A nanobody against a winged helix protein

The target was a winged helix DNA-binding domain-containing protein from an unclassified member of the Bdellovibrionales, and the sequence used may represent a single domain of it. Its binding site took in helices, strands and adjoining loops. The binder was a nanobody of 125 residues.

Target sequence: MGQMEFDRIIHQPVRTRIVAFLAKHGPTDYVTLRDQLGLSDGHMTTHMRELIGAEYVRFEKEFVDNKKPRTTYKLNATGRKRFAAYREVLKKLVEDRTNRRAEAV

Starting nanobody sequence: QVQLQESGGGTVQPGGSLKLSCSAAPEISRKITAMGWFRQAPGQEREFVAGIRRYPGTTYYADSVKGRFTISRDNAMNAVYLQMNSVKAEDTAVYYCAAEVLDFYGPEPVREVYWGQGTQVTVSS

Backbone model:
């Protein structure tokens, strides 16, 4: 993966928000994730499909308080690594822009 | 309704080459996460031959075909291809295209596998 190349799976507004949320909060069920991010069901399923298809996210059944199992989503090890790399690309881009503007002024 | 359609099967001499194609119907193509090929000889179980993931495009091969077969795809059509080189008598089988699809039923993700009808490959002198 190149230093200045954006991960094309993560570099999409909705998918970035999903990945960032999962990285911060850990395993999260569909409804919580959708509602916290303010996503429609269509946006949620479309982008989750891309993340699961790329194997950045997986889904698992979890038992909570002896209730019926519910499906939760979490970042795989690959997804966490790719998001860390994605953050570094953004950081370098922002620093380069700041330096160029400071030099031009 | 046909969701996957194979083509390119036929008869080929040992050591020869053949290329199989499989096209996915538009209604499933956006949901496909992986495609591949399986084969079944008479009296045998269906066995994996080759697969390719939609992203990042990782390919997988059964040991029996490594170095001889190449799987590829056309992202624009969600089609998959199997280039069969240096074919052997034991490659004779019906070859099935398969596609893994990820659907959602409410909040529940469901993996489904669609199969083609199969295309006959016969290796004979």
């Amino acid at each position: 993966m190149g230093q200045m190349e954006f991960d094309r799976i993560i570099h999409q507004p909705v998918r970035t928000r999903i990945v960032a949320f999962l990285a911060k909060h850990g395993p999260t069920d569909y409804v919580t994730l959708r509602d916290q991010l303010g996503l429609s069901d269509g946006h949620m399923t479309t982008h989750m499909r891309e993340l699961i298809g790329a194997e950045y996210v997986r889904f698992e059944k979890e038992f909570v308080d002896n209730k019926k199992p519910r499906t939760t989503y979490k970042l795989n090890a690959t997804g966490r690594k790719r998001f860390a790399a994605y953050r570094e690309v953004l950081k370098k881009l922002v620093e380069d822009r700041t330096n160029r503007r400071a030099e031009a002024v | 309704q046909v969701q996957l359609q194979e083509s390119g099967g036929g008869t080929v001499q040992p050591g020869g080459s053949l290329k199989l194609s499989c096209s996915a119907a538009p209604e499933i193509s956006r949901k496909i996460t992986a495609m591949g090929w399986f084969r079944q000889a008479p009296g045998q179980e269906r066995e994996f031959v080759a697969g390719i993931r939609r992203y990042p495009g990782t390919t997988y091969y059964a040991d029996s075909v490594k170095g001889r077969f190449t799987i590829s795809r056309d992202n624009a059509m969600n089609a998959v291809y199997l280039q069969m080189n240096s074919v052997k008598a034991e490659d004779t089988a019906v070859y099935y295209c398969a596609a893994e699809v990820l659907d959602f039923y409410g909040p529940e993700p469901v993996r489904e596998v669609y199969w083609g009808q199969g295309t006959q490959v016969t290796v004979s002198s």

Residues are numbered sequentially along each chain, without an antibody numbering scheme. On the target, the site included the helical residues Tyr30, Val31, Thr45, Met48, Arg49, Glu50, Ile52, Gly53 and Ala54, the strand residues Phe59, Lys61, Thr71 and Tyr73, and the loop residues Arg8, Ile9 and Glu55. All structures and binding effects described here were computed, and none was measured. Each variant was made from, and compared with, the best design up to that point, called the baseline.

The first mutation was Arg111→Trp, in the nanobody's third complementarity-determining region (CDR3). The starting design could not be placed reliably on the target, so no contacts could be assigned to the arginine. The variant ranked far higher and became the baseline. Trp111 lay against target residues Ile52 and Phe59. A broad indole ring suits such aliphatic and aromatic neighbors, and this hydrophobic contact may have helped the early design settle into a defined position.

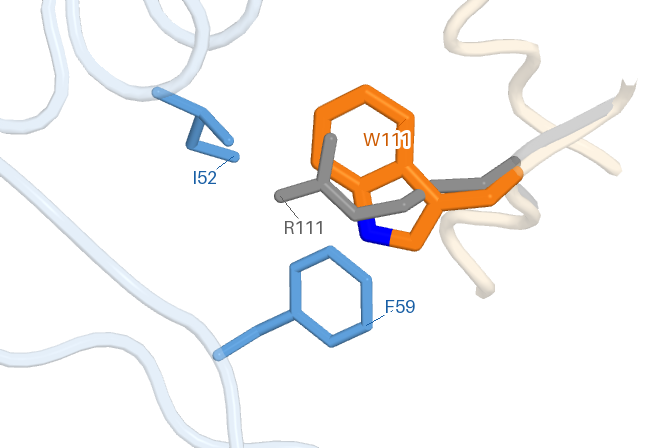
Arg111→Trp beside Ile52 and Phe59, with the old side chain in gray, the new one in orange and the target's residues in blue. Throughout, dashed lines are the polar contacts of just the one model drawn; some don't hold up in repeat predictions, and the text doesn't count them.

In CDR2, Tyr55→His replaced a ring that rested against Arg8, Ile9, Ala54 and Tyr56 of the target. The ranking was essentially unchanged, and tyrosine was retained. Histidine kept the contacts with Ile9 and Ala54 and formed a hydrogen bond to the target's Glu50. The smaller, more polar ring apparently traded some packing for a polar interaction of similar value.

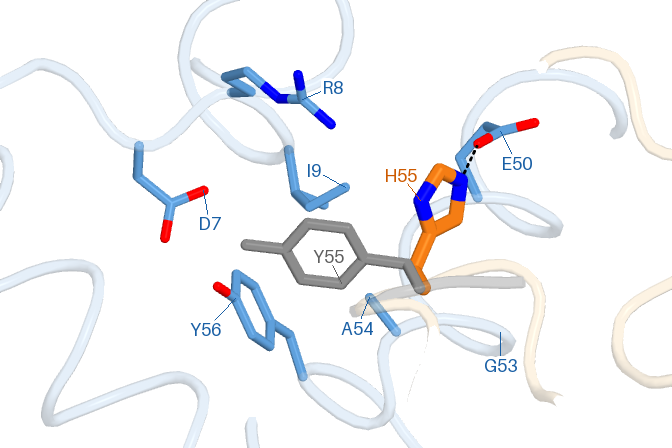
Tyr55→His with target residues including Arg8, Ile9, Glu50, Ala54 and Tyr56.

Arg53→Phe altered another CDR2 residue. The arginine donated a hydrogen bond to the backbone of the target's Gly53 and lay against its Glu55, with which it formed a salt bridge. This mutation was disfavored by the calculation and was dropped. Phenylalanine found no lasting contact with the target, although the nanobody's Tyr55 gained a hydrogen bond to Glu50. A backbone carbonyl and a carboxylate are good partners for a guanidinium group, and the likely problem was that a phenyl ring could offer them neither a donor nor a charge.

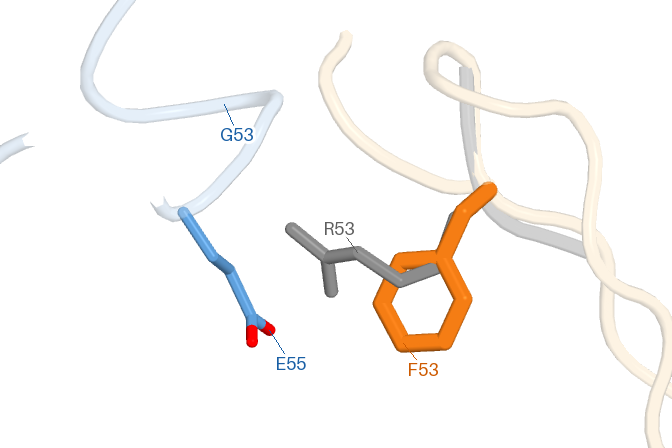
Arg53→Phe with the target's Gly53 and Glu55.

The mutation Lys31→Asp reversed a charge in CDR1, where the lysine lay alongside the target's Arg49. The variant ranked far lower and was discarded. It had no dependable binding orientation from which to read new contacts. An acid might seem the natural neighbor for an arginine, but lysine also has a long hydrocarbon stem that can pack against another side chain. Aspartate may have been too short to do so, although the loss of this contact hardly explains so large an effect.

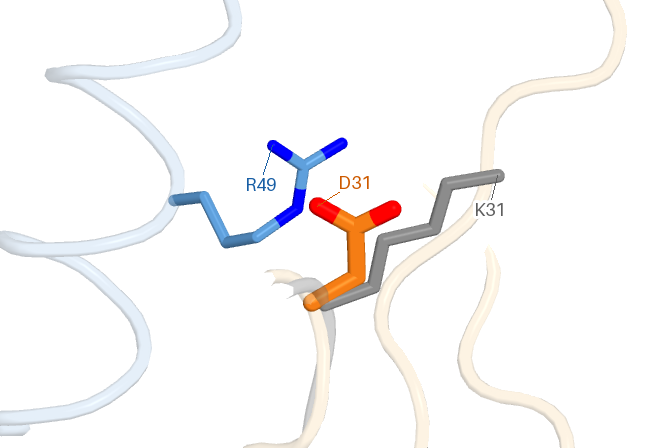
Lys31→Asp near the target's Arg49, with the variant superimposed on the baseline's pose.

Phe104→Trp enlarged a CDR3 ring that sat against Thr45, Met48 and Arg49 on the target's helical surface. The calculation favored this variant, which became the new baseline. Tryptophan preserved those contacts, reached Tyr30 and Ile52 as well, and formed a hydrogen bond to the target's Tyr73. The indole probably filled the space more completely while supplying a ring NH, which phenylalanine lacks.

Other nanobody residues adjusted with it. Tyr55 came to rest against Glu50 and Asp103 formed a salt bridge with Arg49, whereas Thr33 lost touch with Gly53 and Pro109 with Tyr73. The effect of the mutation therefore included small changes in all three binding loops.

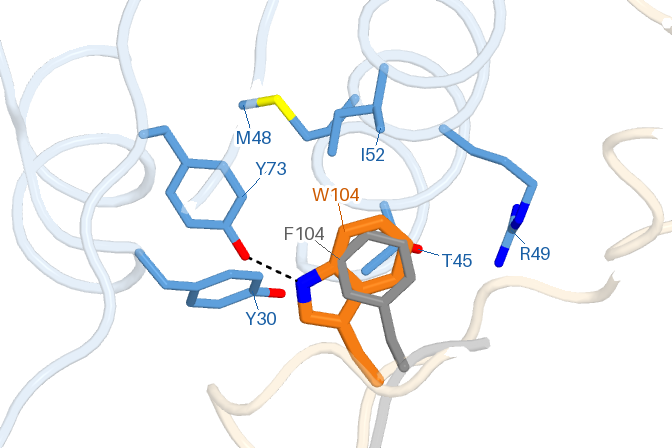
Phe104→Trp among the target's Tyr30, Thr45, Met48, Arg49, Ile52 and Tyr73.

At the same position, Trp104→Ser exchanged the indole, with its packing from Tyr30 to Ile52 and its hydrogen bond to Tyr73, for a small polar side chain. Serine was strongly disfavored, and tryptophan stayed. The nanobody no longer had a well-defined position on the target. A hydroxyl can form hydrogen bonds, but it cannot cover a broad nonpolar surface, so the result suggested that the bulk of residue 104 helped anchor the complex.

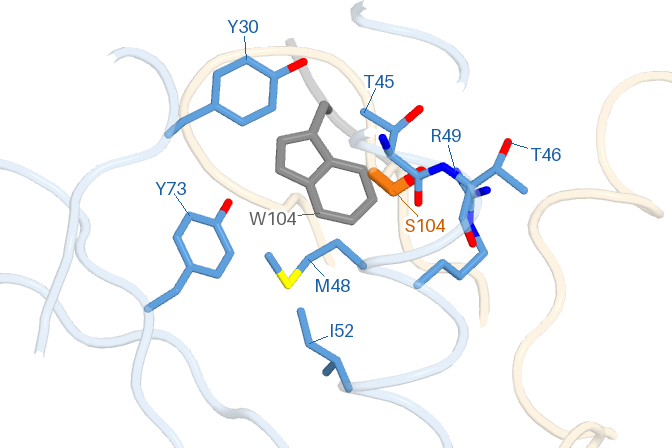
Trp104→Ser superimposed on the baseline's pose, with target residues including Tyr30, Met48, Arg49, Ile52 and Tyr73.

Pro56→Thr changed a CDR2 residue that had no persistent contact with the target. The variant ranked higher and was carried forward as the baseline. Thr56 packed against the target's Ala54, and the neighboring nanobody residue Tyr55 gained a contact with Arg49. Threonine's short, branched side chain is a reasonable match for an alanine methyl group. Removing proline's constraint on the backbone may also have let the loop fit more closely, and the two effects could not be separated.

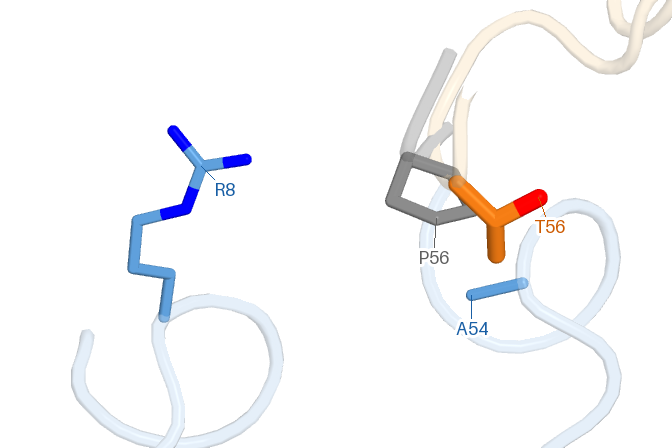
Pro56→Thr with the target's Arg8 and Ala54.

Tyr55→Leu was tested in this baseline, where the tyrosine now lay across the target's Arg49, Glu50, Gly53 and Ala54. Leucine ranked lower and was not kept. It still touched Glu50, Gly53 and Ala54 but missed Arg49, as did the nanobody's Thr33. A new salt bridge between nanobody Arg54 and target Glu50 was evidently not enough to compensate. Glycine and alanine leave a shallow patch on a helix, which a flat ring probably covers better than a branched aliphatic group.

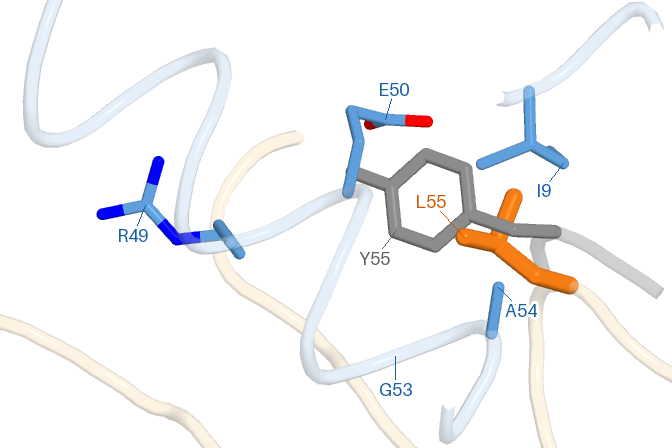
Tyr55→Leu with the target's Ile9, Arg49, Glu50, Gly53 and Ala54.

Tyr55→Arg put a long, positively charged side chain in place of the same ring on the helix. The calculation strongly disfavored it, so the baseline stood. Arg55 touched Ile9 and Ala54 and made a salt bridge with Glu50, but it also came close to the target's Arg15. Repulsion between like charges, together with the loss of ring packing, plausibly outweighed the new ion pair. A charge has to suit all of its neighbors, including those beyond its immediate partner.

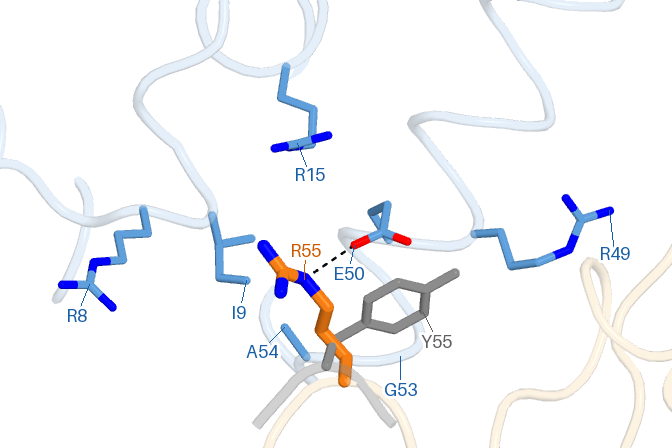
Tyr55→Arg with target residues including Ile9, Arg15, Arg49, Glu50 and Ala54.

Trp104→Phe restored the original CDR3 residue, now in the presence of Thr56. The tryptophan it replaced touched the target's Tyr30, Thr45, Met48, Arg49 and Ile52 and was hydrogen-bonded to Tyr73. The reversion ranked lower and was set aside. Phenylalanine reached only Thr45, Met48 and Arg49. The nanobody's Pro109 regained its contact with Tyr73, but Thr33, Tyr55 and Asp103 all lost their interactions with Arg49. Tryptophan was thus preferred in both backgrounds, perhaps because it helped seat the surrounding residues as well as making contacts of its own.

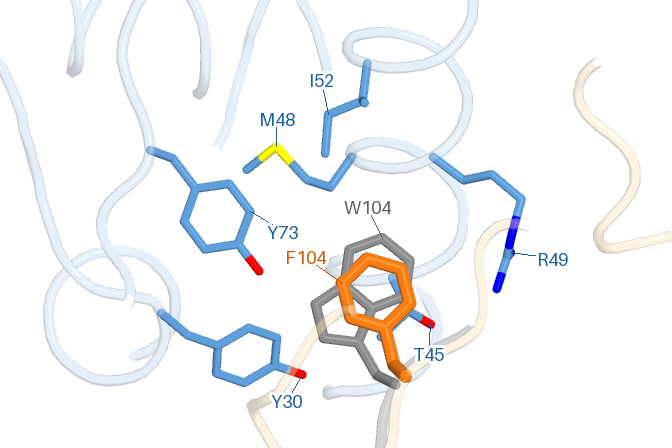
Trp104→Phe among the target's Tyr30, Thr45, Met48, Arg49, Ile52 and Tyr73.

Further along CDR3, Pro107→Val replaced a proline that leaned on the target's Tyr30. The calculation showed no clear preference, and proline remained. Valine packed against the same tyrosine. Either compact hydrocarbon side chain seemed adequate, with no evident need for proline's ring.

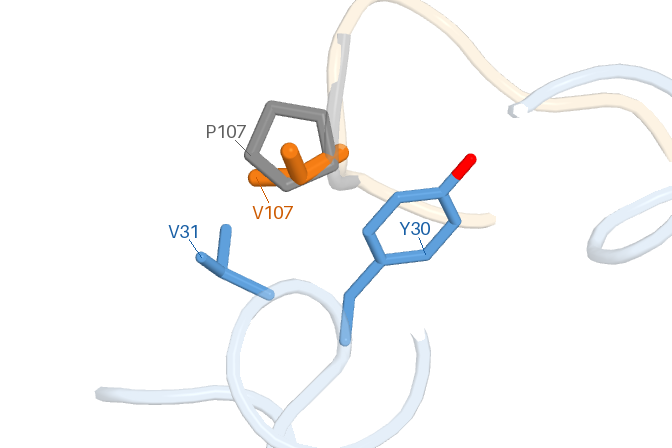
Pro107→Val with the target's Tyr30 and Val31.

Tyr55→Phe removed only the hydroxyl from the ring lying over the target's Arg49, Glu50, Gly53 and Ala54. This variant ranked about level with the baseline, which was kept. Phe55 packed against Arg49, Glu50 and Gly53, and made a backbone hydrogen bond with the target's Arg8. Taken with the histidine, leucine and arginine variants, this suggested that a flat aromatic ring was the useful feature and that the hydroxyl was dispensable.

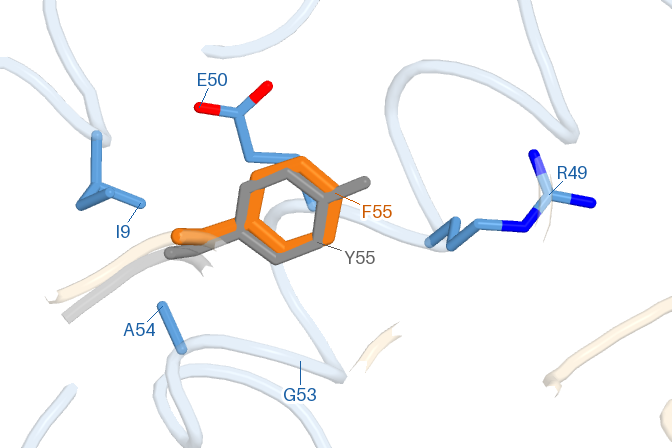
Tyr55→Phe with the target's Ile9, Arg49, Glu50, Gly53 and Ala54.

Asp103→Thr neutralized the CDR3 residue that formed a salt bridge with the target's Arg49. The ranking hardly moved, and the mutation was not adopted. Threonine only grazed Arg49, while the nanobody's Trp104 gained packing against Tyr73. That gain may have offset the loss, or the salt bridge may have contributed little, as is common when charged groups must give up water to pair.

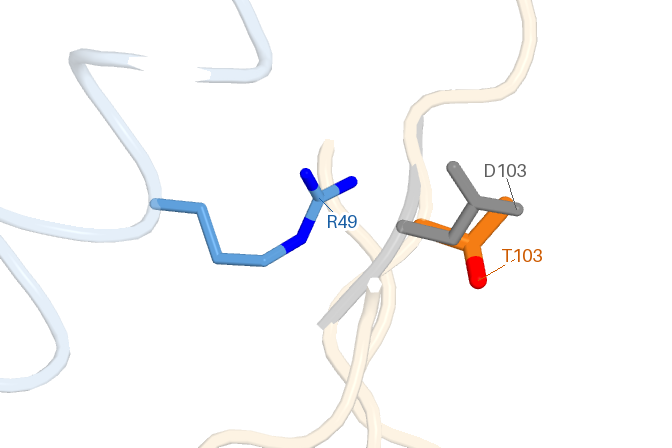
Asp103→Thr beside the target's Arg49.

Trp104→Ala reduced to a methyl group the side chain that spanned the target's Tyr30, Thr45, Met48, Arg49 and Ile52 and bonded to Tyr73. Alanine ranked far lower and was rejected. As with serine, no reliable arrangement of the complex emerged. Since a polar and a nonpolar small residue fared alike, the missing ring was the most likely cause in both cases.

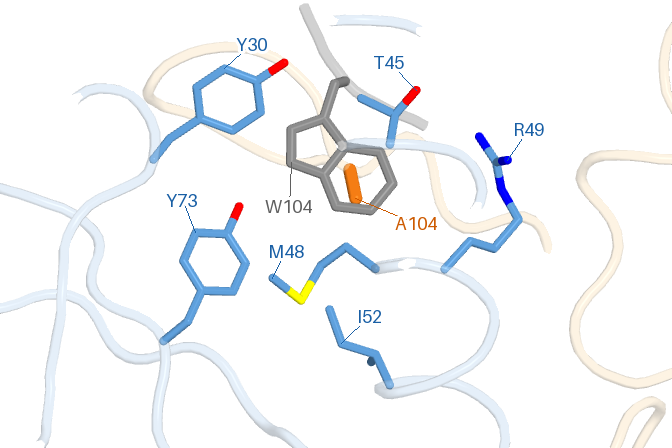
Trp104→Ala superimposed on the baseline's pose, with the target's Tyr30, Thr45, Met48, Arg49, Ile52 and Tyr73.

Glu108→Gln converted an acid to an amide at a CDR3 position that was hydrogen-bonded to the target's Thr71. The two designs ranked much the same, so glutamate was retained. Glutamine preserved the bond to this strand residue. A threonine hydroxyl can pair with either group, and the negative charge appeared unnecessary.

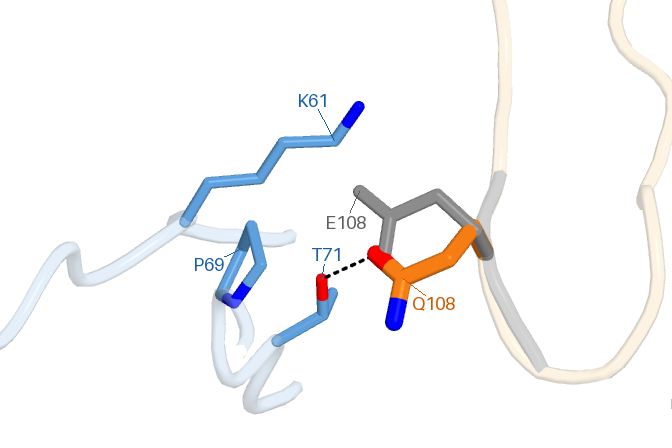
Glu108→Gln with the target's Lys61, Pro69 and Thr71.

Trp111→Lys placed a flexible, charged side chain where the indole lay against the target's Ile52 and Phe59. The mutation was neither favored nor disfavored to any clear degree, and the baseline was unchanged. Lysine touched Phe59 but not Ile52, and the nanobody's Arg53 lost its salt bridge with Glu55. The contacts did not explain why these losses cost so little. Possibly Trp104 and Thr56 now held the complex well enough that position 111 mattered less than it had at the outset.

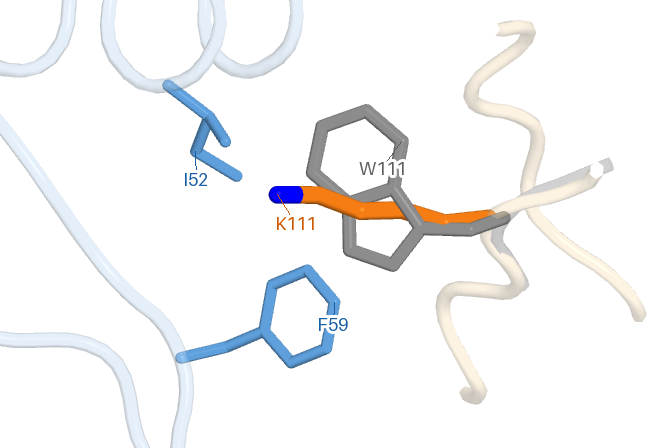
Trp111→Lys with the target's Ile52 and Phe59.

The best design overall was Pro56→Thr/Phe104→Trp/Arg111→Trp. It ranked far higher than the starting nanobody and had a confidently predicted interface.

Final nanobody sequence: QVQLQESGGGTVQPGGSLKLSCSAAPEISRKITAMGWFRQAPGQEREFVAGIRRYTGTTYYADSVKGRFTISRDNAMNAVYLQMNSVKAEDTAVYYCAAEVLDWYGPEPVWEVYWGQGTQVTVSS

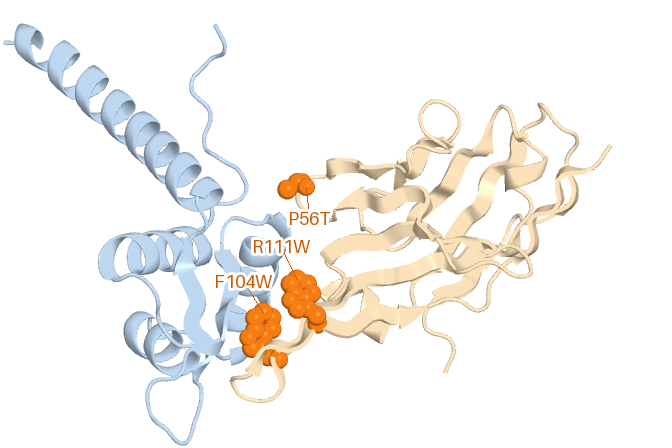
The whole final complex, with the target in pale blue, the nanobody in pale orange and the side chains that differ from the start as orange spheres.

For this target, the predictions favored a binder that covered the helical stretch from Thr45 to Ala54 and extended onto the neighboring strands. The clearest preference was for tryptophan at nanobody position 104, packed among Tyr30, Thr45, Met48, Arg49 and Ile52 and hydrogen-bonded to Tyr73. In CDR2, they favored an aromatic ring at 55, threonine over proline at 56 beside Ala54, and arginine over phenylalanine at 53, facing the target's Gly53 backbone and Glu55. The target's Arg49 was surrounded by the nanobody's Lys31, Thr33, Tyr55, Leu102, Asp103 and Trp104, although Thr33 and Leu102 were never varied.

Tryptophan at 111, against Ile52 and Phe59, gave a large predicted gain over arginine, yet lysine served about as well in the final background. The calculation also tolerated threonine at 103, valine at 107 and glutamine at 108. It weighed most heavily against a small side chain at 104, aspartate at 31, and arginine at 55, where the positive charge approached the target's Arg15.